Reading the interface between a minibinder and EPAC-1

The surface in question is a patch of helices and adjoining loops on Rap guanine nucleotide exchange factor 1 (EPAC-1) from Caenorhabditis elegans, where leucines lie among charged and polar side chains. The binder is a 100-residue miniprotein.

Target sequence: CGYSVMAGKAEKILEYVLETRIDALGDDISELDVFVEDFILTHDAFMPDNTVCNFLKSYYFRTPYRATRDSITDSCTEEVRCKRRVVQFVYVWCSLLRVNFFLNPVTNSFVEELFCHVIDDRKRLGGMEDILTRIGSIR

Starting binder sequence: DPFKLLRKARQYLSEGQHDRALDVLEKALSIDPDDPYVWYFMGWVYRKMGDLEKAAEHFERAVELAPDDELYLKWLARVYEELGRKEEAEKLYERARELE

The two are predicted to dock like this:
């Protein structure tokens, strides 16, 4: 019951991070975003790694159908944006935890899974090259 | 197992148990006293406690151990700013940008 409330709040916090903080960060992680770093360093107590990874996977596969009413191009752009946010978050996560990210079998396995998804999506979606480069650099 | 110690330290930090987080991190240092990440993490804990001088000391050690690490340079610079040492902070930010 208390954990249920915490989990719902944690998912909204992570969604906020992806849509606001990670999106604003762009390609340059050299600027300190204390909110993102605080979340990554402290989430274990309220959002276990596997819960974070499950949410990230769900977010990665979102298909934006009502975000735009214009064209197929806008729909593909929004789909790629969700994928970019997830890969960028994982890049920051790995950068902050360093070797300890890879010693954790949950996060290590997630990176491998995510890499495979990016390769598959590159076959059907334009605009995935930066995402592929970023996830490949984590490995 | 240093991984388990670091996970426990993160949990203690999130629960506000800063002294317990530091105790666990000191155990991690006894395993590898030259691990810049452990010094960096201790700096984070001291910063959360508001002890900016100790935070700087521990971030300085992380930078000493990994002098070309953009992340450690930026956190030391951030703490120097919080201490009012703006010129020193700016020099570190410049070094970090050069490593990008």
């Amino acid at each position: 019951c208390g954990y249920s409330v915490m989990a719902g709040k944690a998912e909204k916090i992570l969604e906020y991070v992806l849509e606001t903080r990670i999106d604003a960060l762009g390609d340059d992680i050299s600027e300190l975003d204390v909110f993102v770093e605080d979340f990554i360093l402290t989430h274990d107590a309220f959002m276990p790694d596997n819960t974070v990874c499950n949410f990230l996977k769900s977010y990665y596969f979102r298909t934006p159908y009502r975000a735009t009413r214009d064209s197929i191009t806008d729909s593909c752009t929004e789909e790629v944006r969700c994928k970019r946010r997830v890969v960028q978050f994982v890049y920051v996560w790995c950068s902050l935890l360093r070797v300890n990210f890879f010693l954790n079998p949950v996060t290590n396995s997630f990176v491998e899974e995510l890499f495979c998804h990016v390769i598959d999506d590159r076959k059907r979606l334009g605009g995935m090259e930066d995402i592929l480069t970023r996830i490949g650099s984590i490995r | 197992d240093p991984f388990k110690l670091l996970r426990k330290a993160r949990q203690y930090l999130s629960e506000g148990q800063h002294d317990r987080a530091l105790d666990v991190l000191e155990k991690a240092l006894s395993i590898d006293p030259d691990d810049p990440y452990v010094w960096y993490f201790m700096g984070w804990v001291y910063r959360k406690m508001g002890d900016l001088e100790k935070a700087a000391e521990h971030f300085e050690r992380a930078v000493e151990l990994a002098p070309d690490d953009e992340l450690y340079l930026k956190w030391l610079a951030r703490v120097y700013e919080e201490l009012g040492r703006k010129e020193e902070a700016e020099k570190l930010y410049e070094r970090a940008r050069e490593l990008e």

All structures and outcomes here are computed rather than measured, so experiments might show something different. Each variant mutates the baseline, meaning the best binder design so far.

Does Trp75Met make the starting design less effective at binding the target?

Prediction: No, far more effective. The starting design cannot be placed reliably on the target, whereas this variant settles with Met75, in its fifth helix, against target Leu32. A flexible, nonpolar side chain may fit beside that leucine more easily than bulky tryptophan. This variant becomes the baseline.

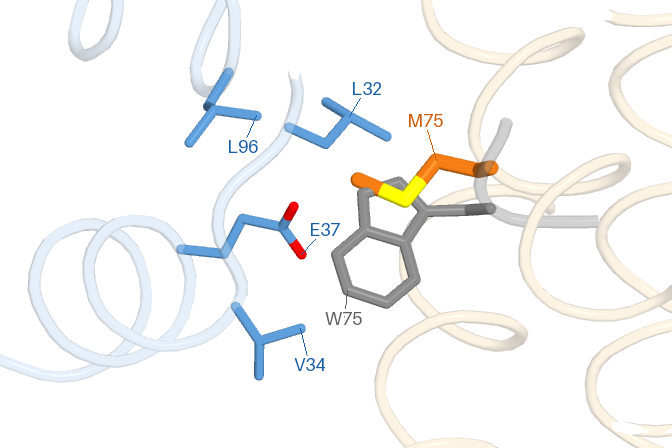
Trp75Met near target Leu32, Val34, Glu37 and Leu96, with the old side chain gray, the new one orange and target residues blue. These views use one predicted model apiece and draw its polar contacts as dashes; only those that persist from model to model count as bonds in the text.

With Phe41Trp/Met75Phe, would the binder hold the target more firmly?

Prediction: No, far less firmly. Trp41, in the binder's third helix, keeps the contact with target Leu41 and adds Leu97, while Phe75 reaches target Glu37 and Leu96 as well as Leu32. However, hydrogen bonds vanish between binder Tyr37 and the target's Leu96 backbone, and between binder Trp44 and target Glu37. The added bulk may displace these neighbors. Neither mutation is kept.

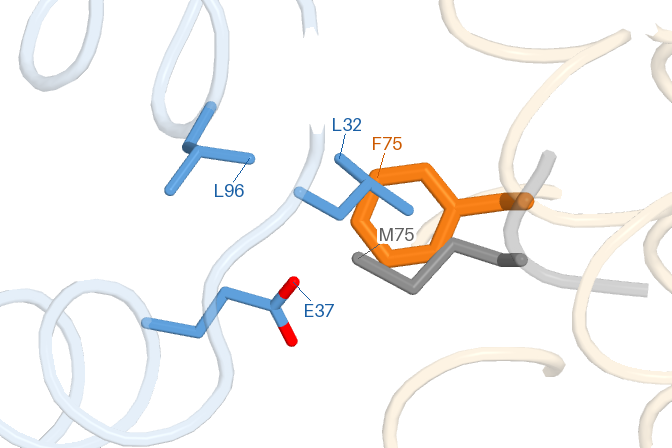
Met75Phe beside target Leu32, Glu37 and Leu96.

Is the Arg7Tyr/Met75Phe version a better binder than the baseline?

Prediction: Yes, it is the better binder. Phe75 again spreads across target Leu32, Glu37 and Leu96, and binder Trp44 gains contact with target Leu96 and Leu97 while losing its hydrogen bond. In the first helix, position 7 merely trades a glancing touch on target Asp44 for one on Asn100. The phenyl ring plausibly helps, which casts suspicion on Trp41 in the previous variant, though neither is tested alone. Both mutations carry forward.

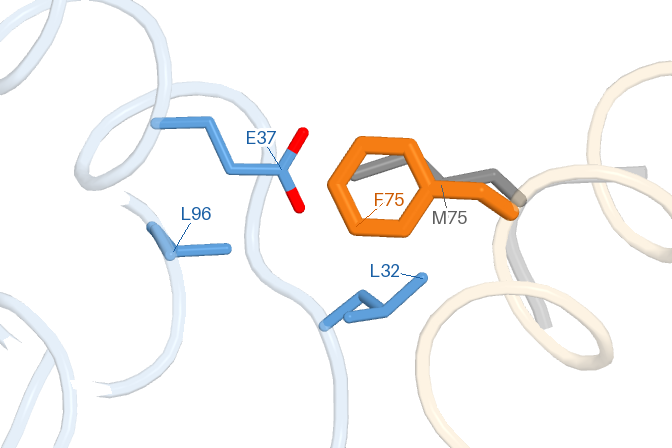
Met75Phe with target Leu32, Glu37 and Leu96 around it.

Does Tyr7Arg/Leu71Phe leave the binder less effective?

Prediction: No, about equally effective. Arg7 forms a salt bridge with target Asp44, and Phe71, in the fifth helix, lies against target Leu96 and Arg98 just as leucine does. Binder Trp44 regains its hydrogen bond, but binder Tyr37 and Tyr40 lose theirs to the target backbone at Leu97 and Leu96. Gains and losses may cancel, and the baseline stands.

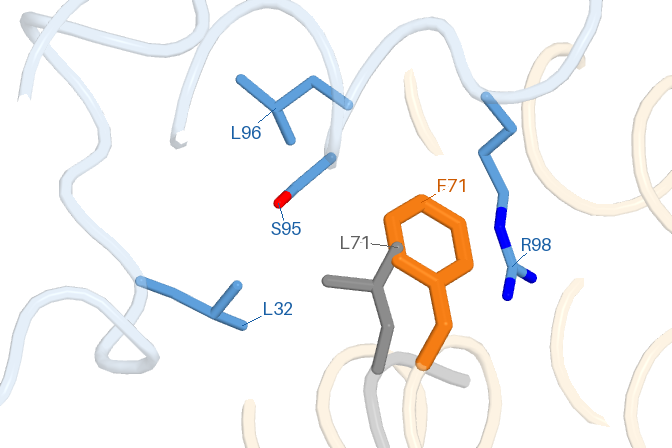
Leu71Phe near target Leu32, Ser95, Leu96 and Arg98.

Would Tyr7Arg/Tyr37Trp give the binder a firmer hold?

Prediction: No, a looser one. Trp37, in the third helix, preserves tyrosine's contacts with target Leu97 and Arg98 and adds a hydrogen bond to the Leu96 backbone. Arg7 only grazes target Asp44 this time. The first helix gains some contacts, but its Leu13 and Ser14 come away from target Leu41 and Thr42, which may explain the setback. The pair is dropped.

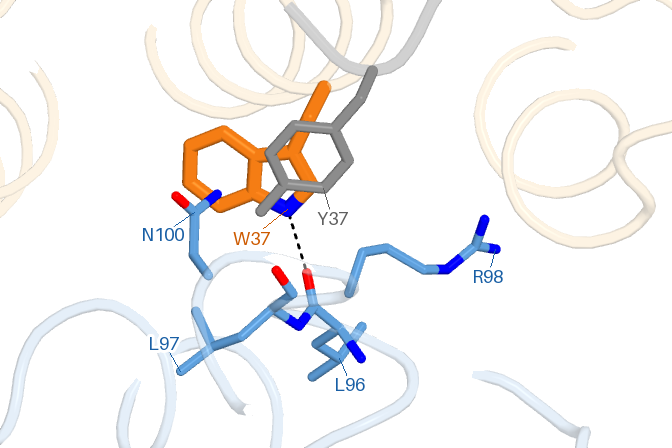
Tyr37Trp beside target Leu96, Leu97, Arg98 and Asn100.

Does the Tyr7Arg/Tyr40Trp version bind better than the baseline?

Prediction: Yes, it binds better. Positively charged Arg7 now pairs with target Asp44 and Asp49. In the third helix, Trp40 gives up tyrosine's hydrogen bond to the target's Leu96 backbone and only brushes Leu41 and Leu96, but binder Trp44 now bonds to target Glu37 and rests on Asp38. Since Tyr7Arg brings no gain in its earlier pairings, Trp40 may contribute by positioning its neighbor. Both mutations enter the baseline.

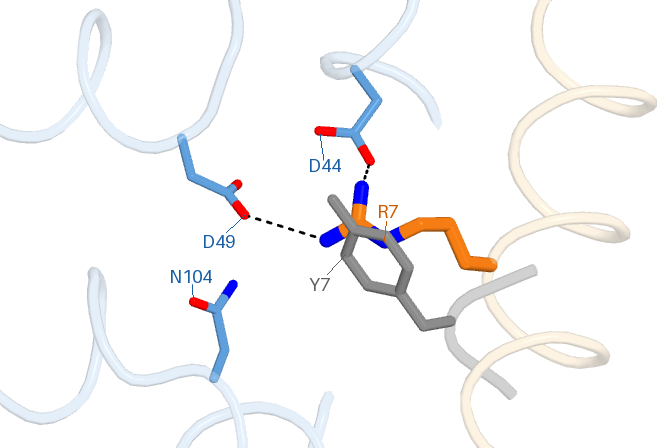
Tyr7Arg near target Asp44, Asp49 and Asn104.

Does Trp40Tyr/Leu71Ile render the binder less effective?

Prediction: Yes, far less effective. Tyr40 recovers its backbone hydrogen bond, but Ile71 leans on target Arg98 alone, where leucine lightly touches Leu32, Ser95, Leu96 and Arg98. Binder Phe3 also leaves target Asn100 and Leu103. Isoleucine branches close to the backbone and may shift the binder's seating, although the two mutations cannot be separated. The baseline is unchanged.

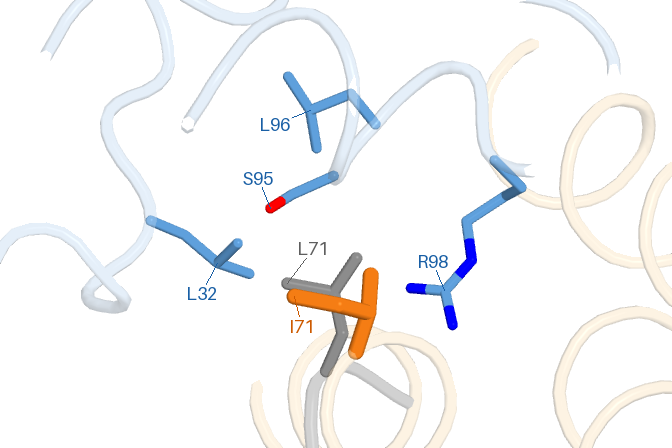
Leu71Ile among target Leu32, Ser95, Leu96 and Arg98.

If the binder carried Phe3Trp/Trp40Tyr, would it hold on more firmly?

Prediction: No, probably less firmly. Trp3, in the first helix, covers the same target residues as phenylalanine, Asn100 and Leu103, so the larger ring finds no new partner. Tyr40 bonds to the target's Leu96 backbone, while binder Trp44 loses its hydrogen bond to target Glu37, possibly a poor exchange. The variant is set aside.

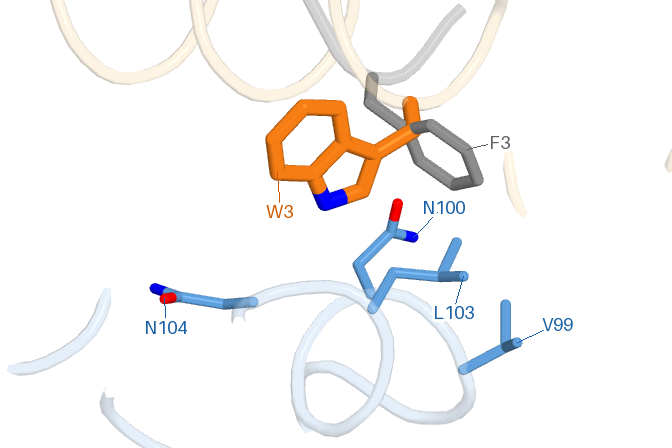
Phe3Trp beside target Val99, Asn100, Leu103 and Asn104.

Is the Trp40Tyr/Arg47Lys variant a better binder than the baseline?

Prediction: No, it is a much poorer binder. Arg47, in the third helix, skims target Val34, whereas the shorter lysine finds no lasting partner. Tyr40 makes no backbone hydrogen bond here, binder Trp44 loses its bond to target Glu37, and binder Lys74 slides from target Leu32 to Ser30. These modest changes do not fully explain so large a drop. Neither mutation stays.

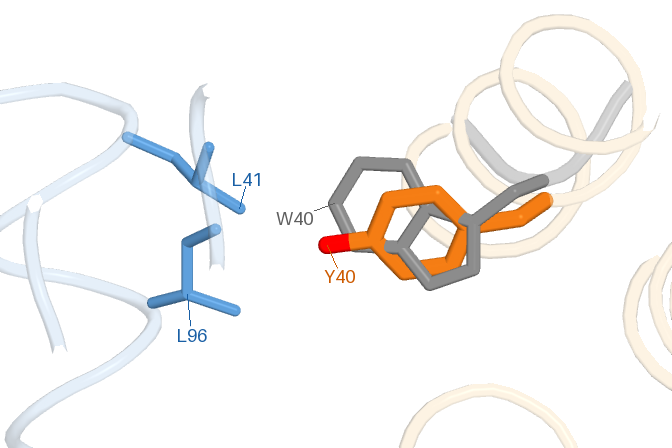
Trp40Tyr near target Leu41 and Leu96.

Does Arg7Lys/Trp40Tyr weaken binding?

Prediction: Yes, slightly. Lys7 retains the positive charge but loses arginine's salt bridges to target Asp44 and Asp49. Binder Trp44 and Lys48 also lose their polar links to target Glu37 and Asp38, perhaps partly offset by new bonds from binder Tyr37 and Tyr40 to the target backbone. The small penalty suggests that Trp40Tyr alone does not account for the earlier large drops. The baseline holds.

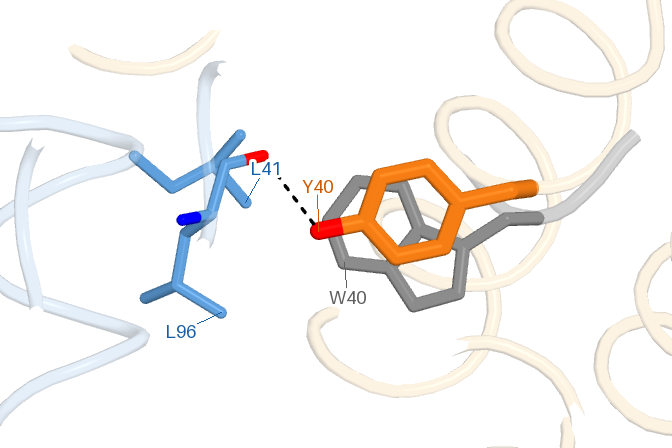
Trp40Tyr alongside target Leu41 and Leu96.

Would the binder grip more firmly with Trp40Tyr/Trp44Tyr?

Prediction: No, far less firmly. Trp44, in the third helix, lies across target Glu37, Asp38 and Leu41 and donates a hydrogen bond to Glu37. Tyr44 bonds to Asp38 instead and keeps only the packing against Leu41, while Tyr40 makes just faint contact. Shrinking both neighboring rings may leave the middle of the interface underfilled. Both tryptophans remain.

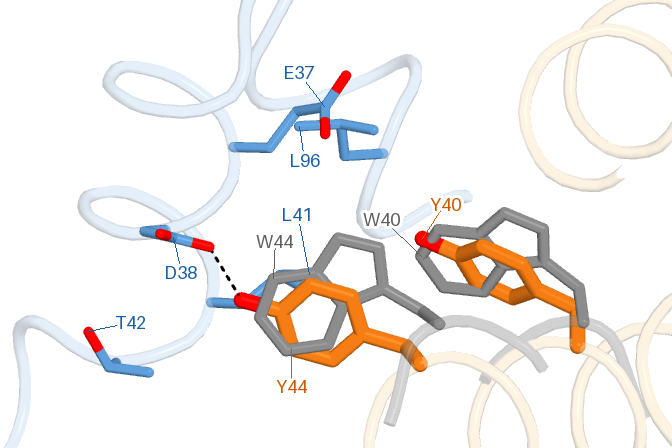
Trp44Tyr and Trp40Tyr with target Glu37, Asp38, Leu41, Thr42 and Leu96.

Is the Leu6Trp version a better binder than the baseline?

Prediction: Yes, by a slight margin. Leu6, in the first helix, hardly reaches target Asn100, whereas tryptophan rests against both Leu97 and Asn100. Binder Arg10 also gains a hydrogen bond to target His43. This lone mutation earns the credit, probably because its broad ring covers surface that leucine cannot. Trp6 joins the baseline.

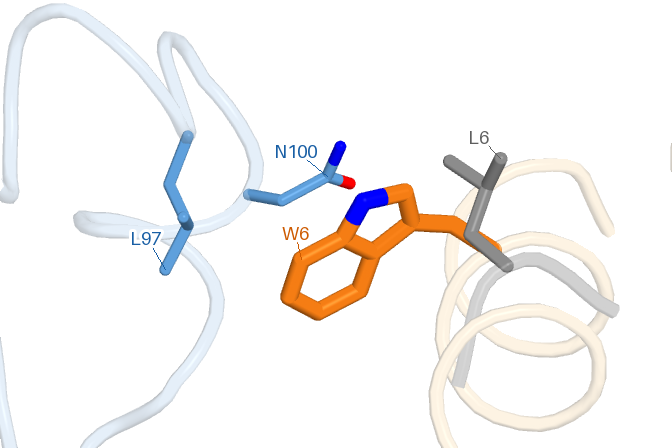
Leu6Trp beside target Leu97 and Asn100.

Does Trp6Leu/Tyr37Trp make the binder less effective?

Prediction: No, about as effective. Leu6 withdraws from target Leu97, and Trp37 reproduces tyrosine's hydrogen bond to the target's Leu96 backbone and its contacts with Leu97 and Arg98. Binder Arg10 exchanges its bond to target His43 for a salt bridge with Asp44 and contact with Leu97, which may make up for the smaller residue at position 6. The baseline is retained.

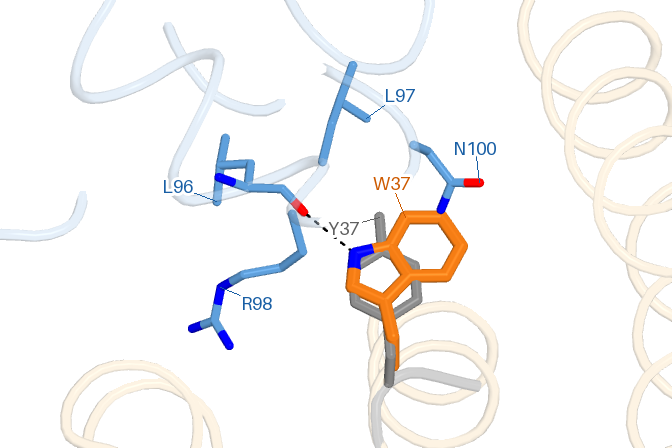
Tyr37Trp near target Leu96, Leu97, Arg98 and Asn100.

With Trp6Leu/Trp44Tyr/Lys48Arg, would the hold be firmer?

Prediction: No, slightly less firm. Leu6 again loses packing, and Tyr44 turns from target Glu37 to bond with the side chain and backbone of Asp38. Arg48, in the third helix, preserves lysine's salt bridge to that aspartate, while binder Arg7 and Arg10 gain salt bridges of their own. Losing Trp6 could explain a decline this small, so Tyr44 seems tolerable alongside Trp40 and Arg48. None of these mutations is kept.

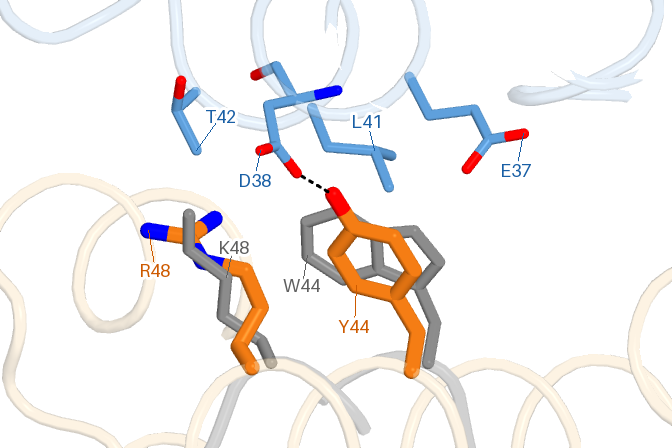
Trp44Tyr and Lys48Arg with target Glu37, Asp38, Leu41 and Thr42.

Does the Ser14Lys version bind better than the baseline?

Prediction: No, far more poorly. Ser14, in the first helix, nestles against target Thr42 and Ala45 and hydrogen bonds to the Thr42 backbone. With lysine there, the binder has no dependable placement on the target. A long, charged side chain probably cannot fit where the two proteins approach so closely. Serine stays.

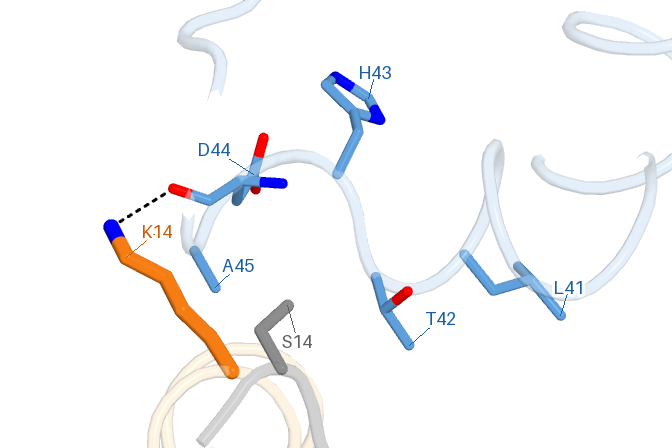
Ser14Lys near target Leu41, Thr42, His43, Asp44 and Ala45.

The best design overall is the start plus Leu6Trp/Tyr40Trp/Trp75Phe. It has a confidently modelled interface and is predicted to bind far better than the starting design.

Final binder sequence: DPFKLWRKARQYLSEGQHDRALDVLEKALSIDPDDPYVWWFMGWVYRKMGDLEKAAEHFERAVELAPDDELYLKFLARVYEELGRKEEAEKLYERARELE

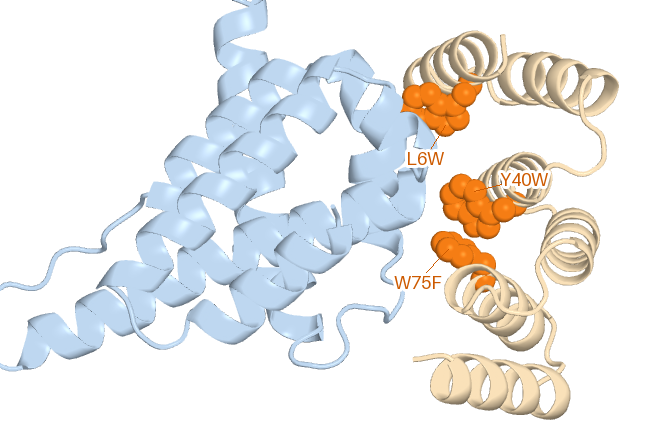
The whole final complex, with the target pale blue, the binder pale orange and the side chains that differ from the start as orange spheres.

For this target, the predictions favor aromatic side chains laid over its leucines, with polar contacts around them. Binder position 75 suits a nonpolar residue against target Leu32: methionine does far better than tryptophan, and the best designs carry phenylalanine, which also reaches Leu96. In the third helix, Trp40, Phe41 and Trp44 cover target Leu96 and Leu41, with Trp44 bonding to Glu37, while binder Tyr37 bonds to the target backbone. In the first helix, Phe3 covers target Asn100 and Leu103, Trp6 adds a small predicted gain at Leu97, and position 14 appears to need a small residue such as serine. Around these, binder Arg10, Lys48 and Arg78 pair with target Asp49, Asp38 and Glu37, and binder Asp69 pairs with target Arg98.

The clearest things to avoid, by these predictions, are lysine at binder position 14 and tryptophan at 75. Phe41Trp, Leu71Ile, Arg47Lys and tyrosines at both 40 and 44 also accompany large predicted losses, though each is seen only in combination. Larger rings at positions 3, 37 and 71 show no benefit in the pairings tried, so extra bulk has to be judged site by site, along with what it does to neighboring contacts.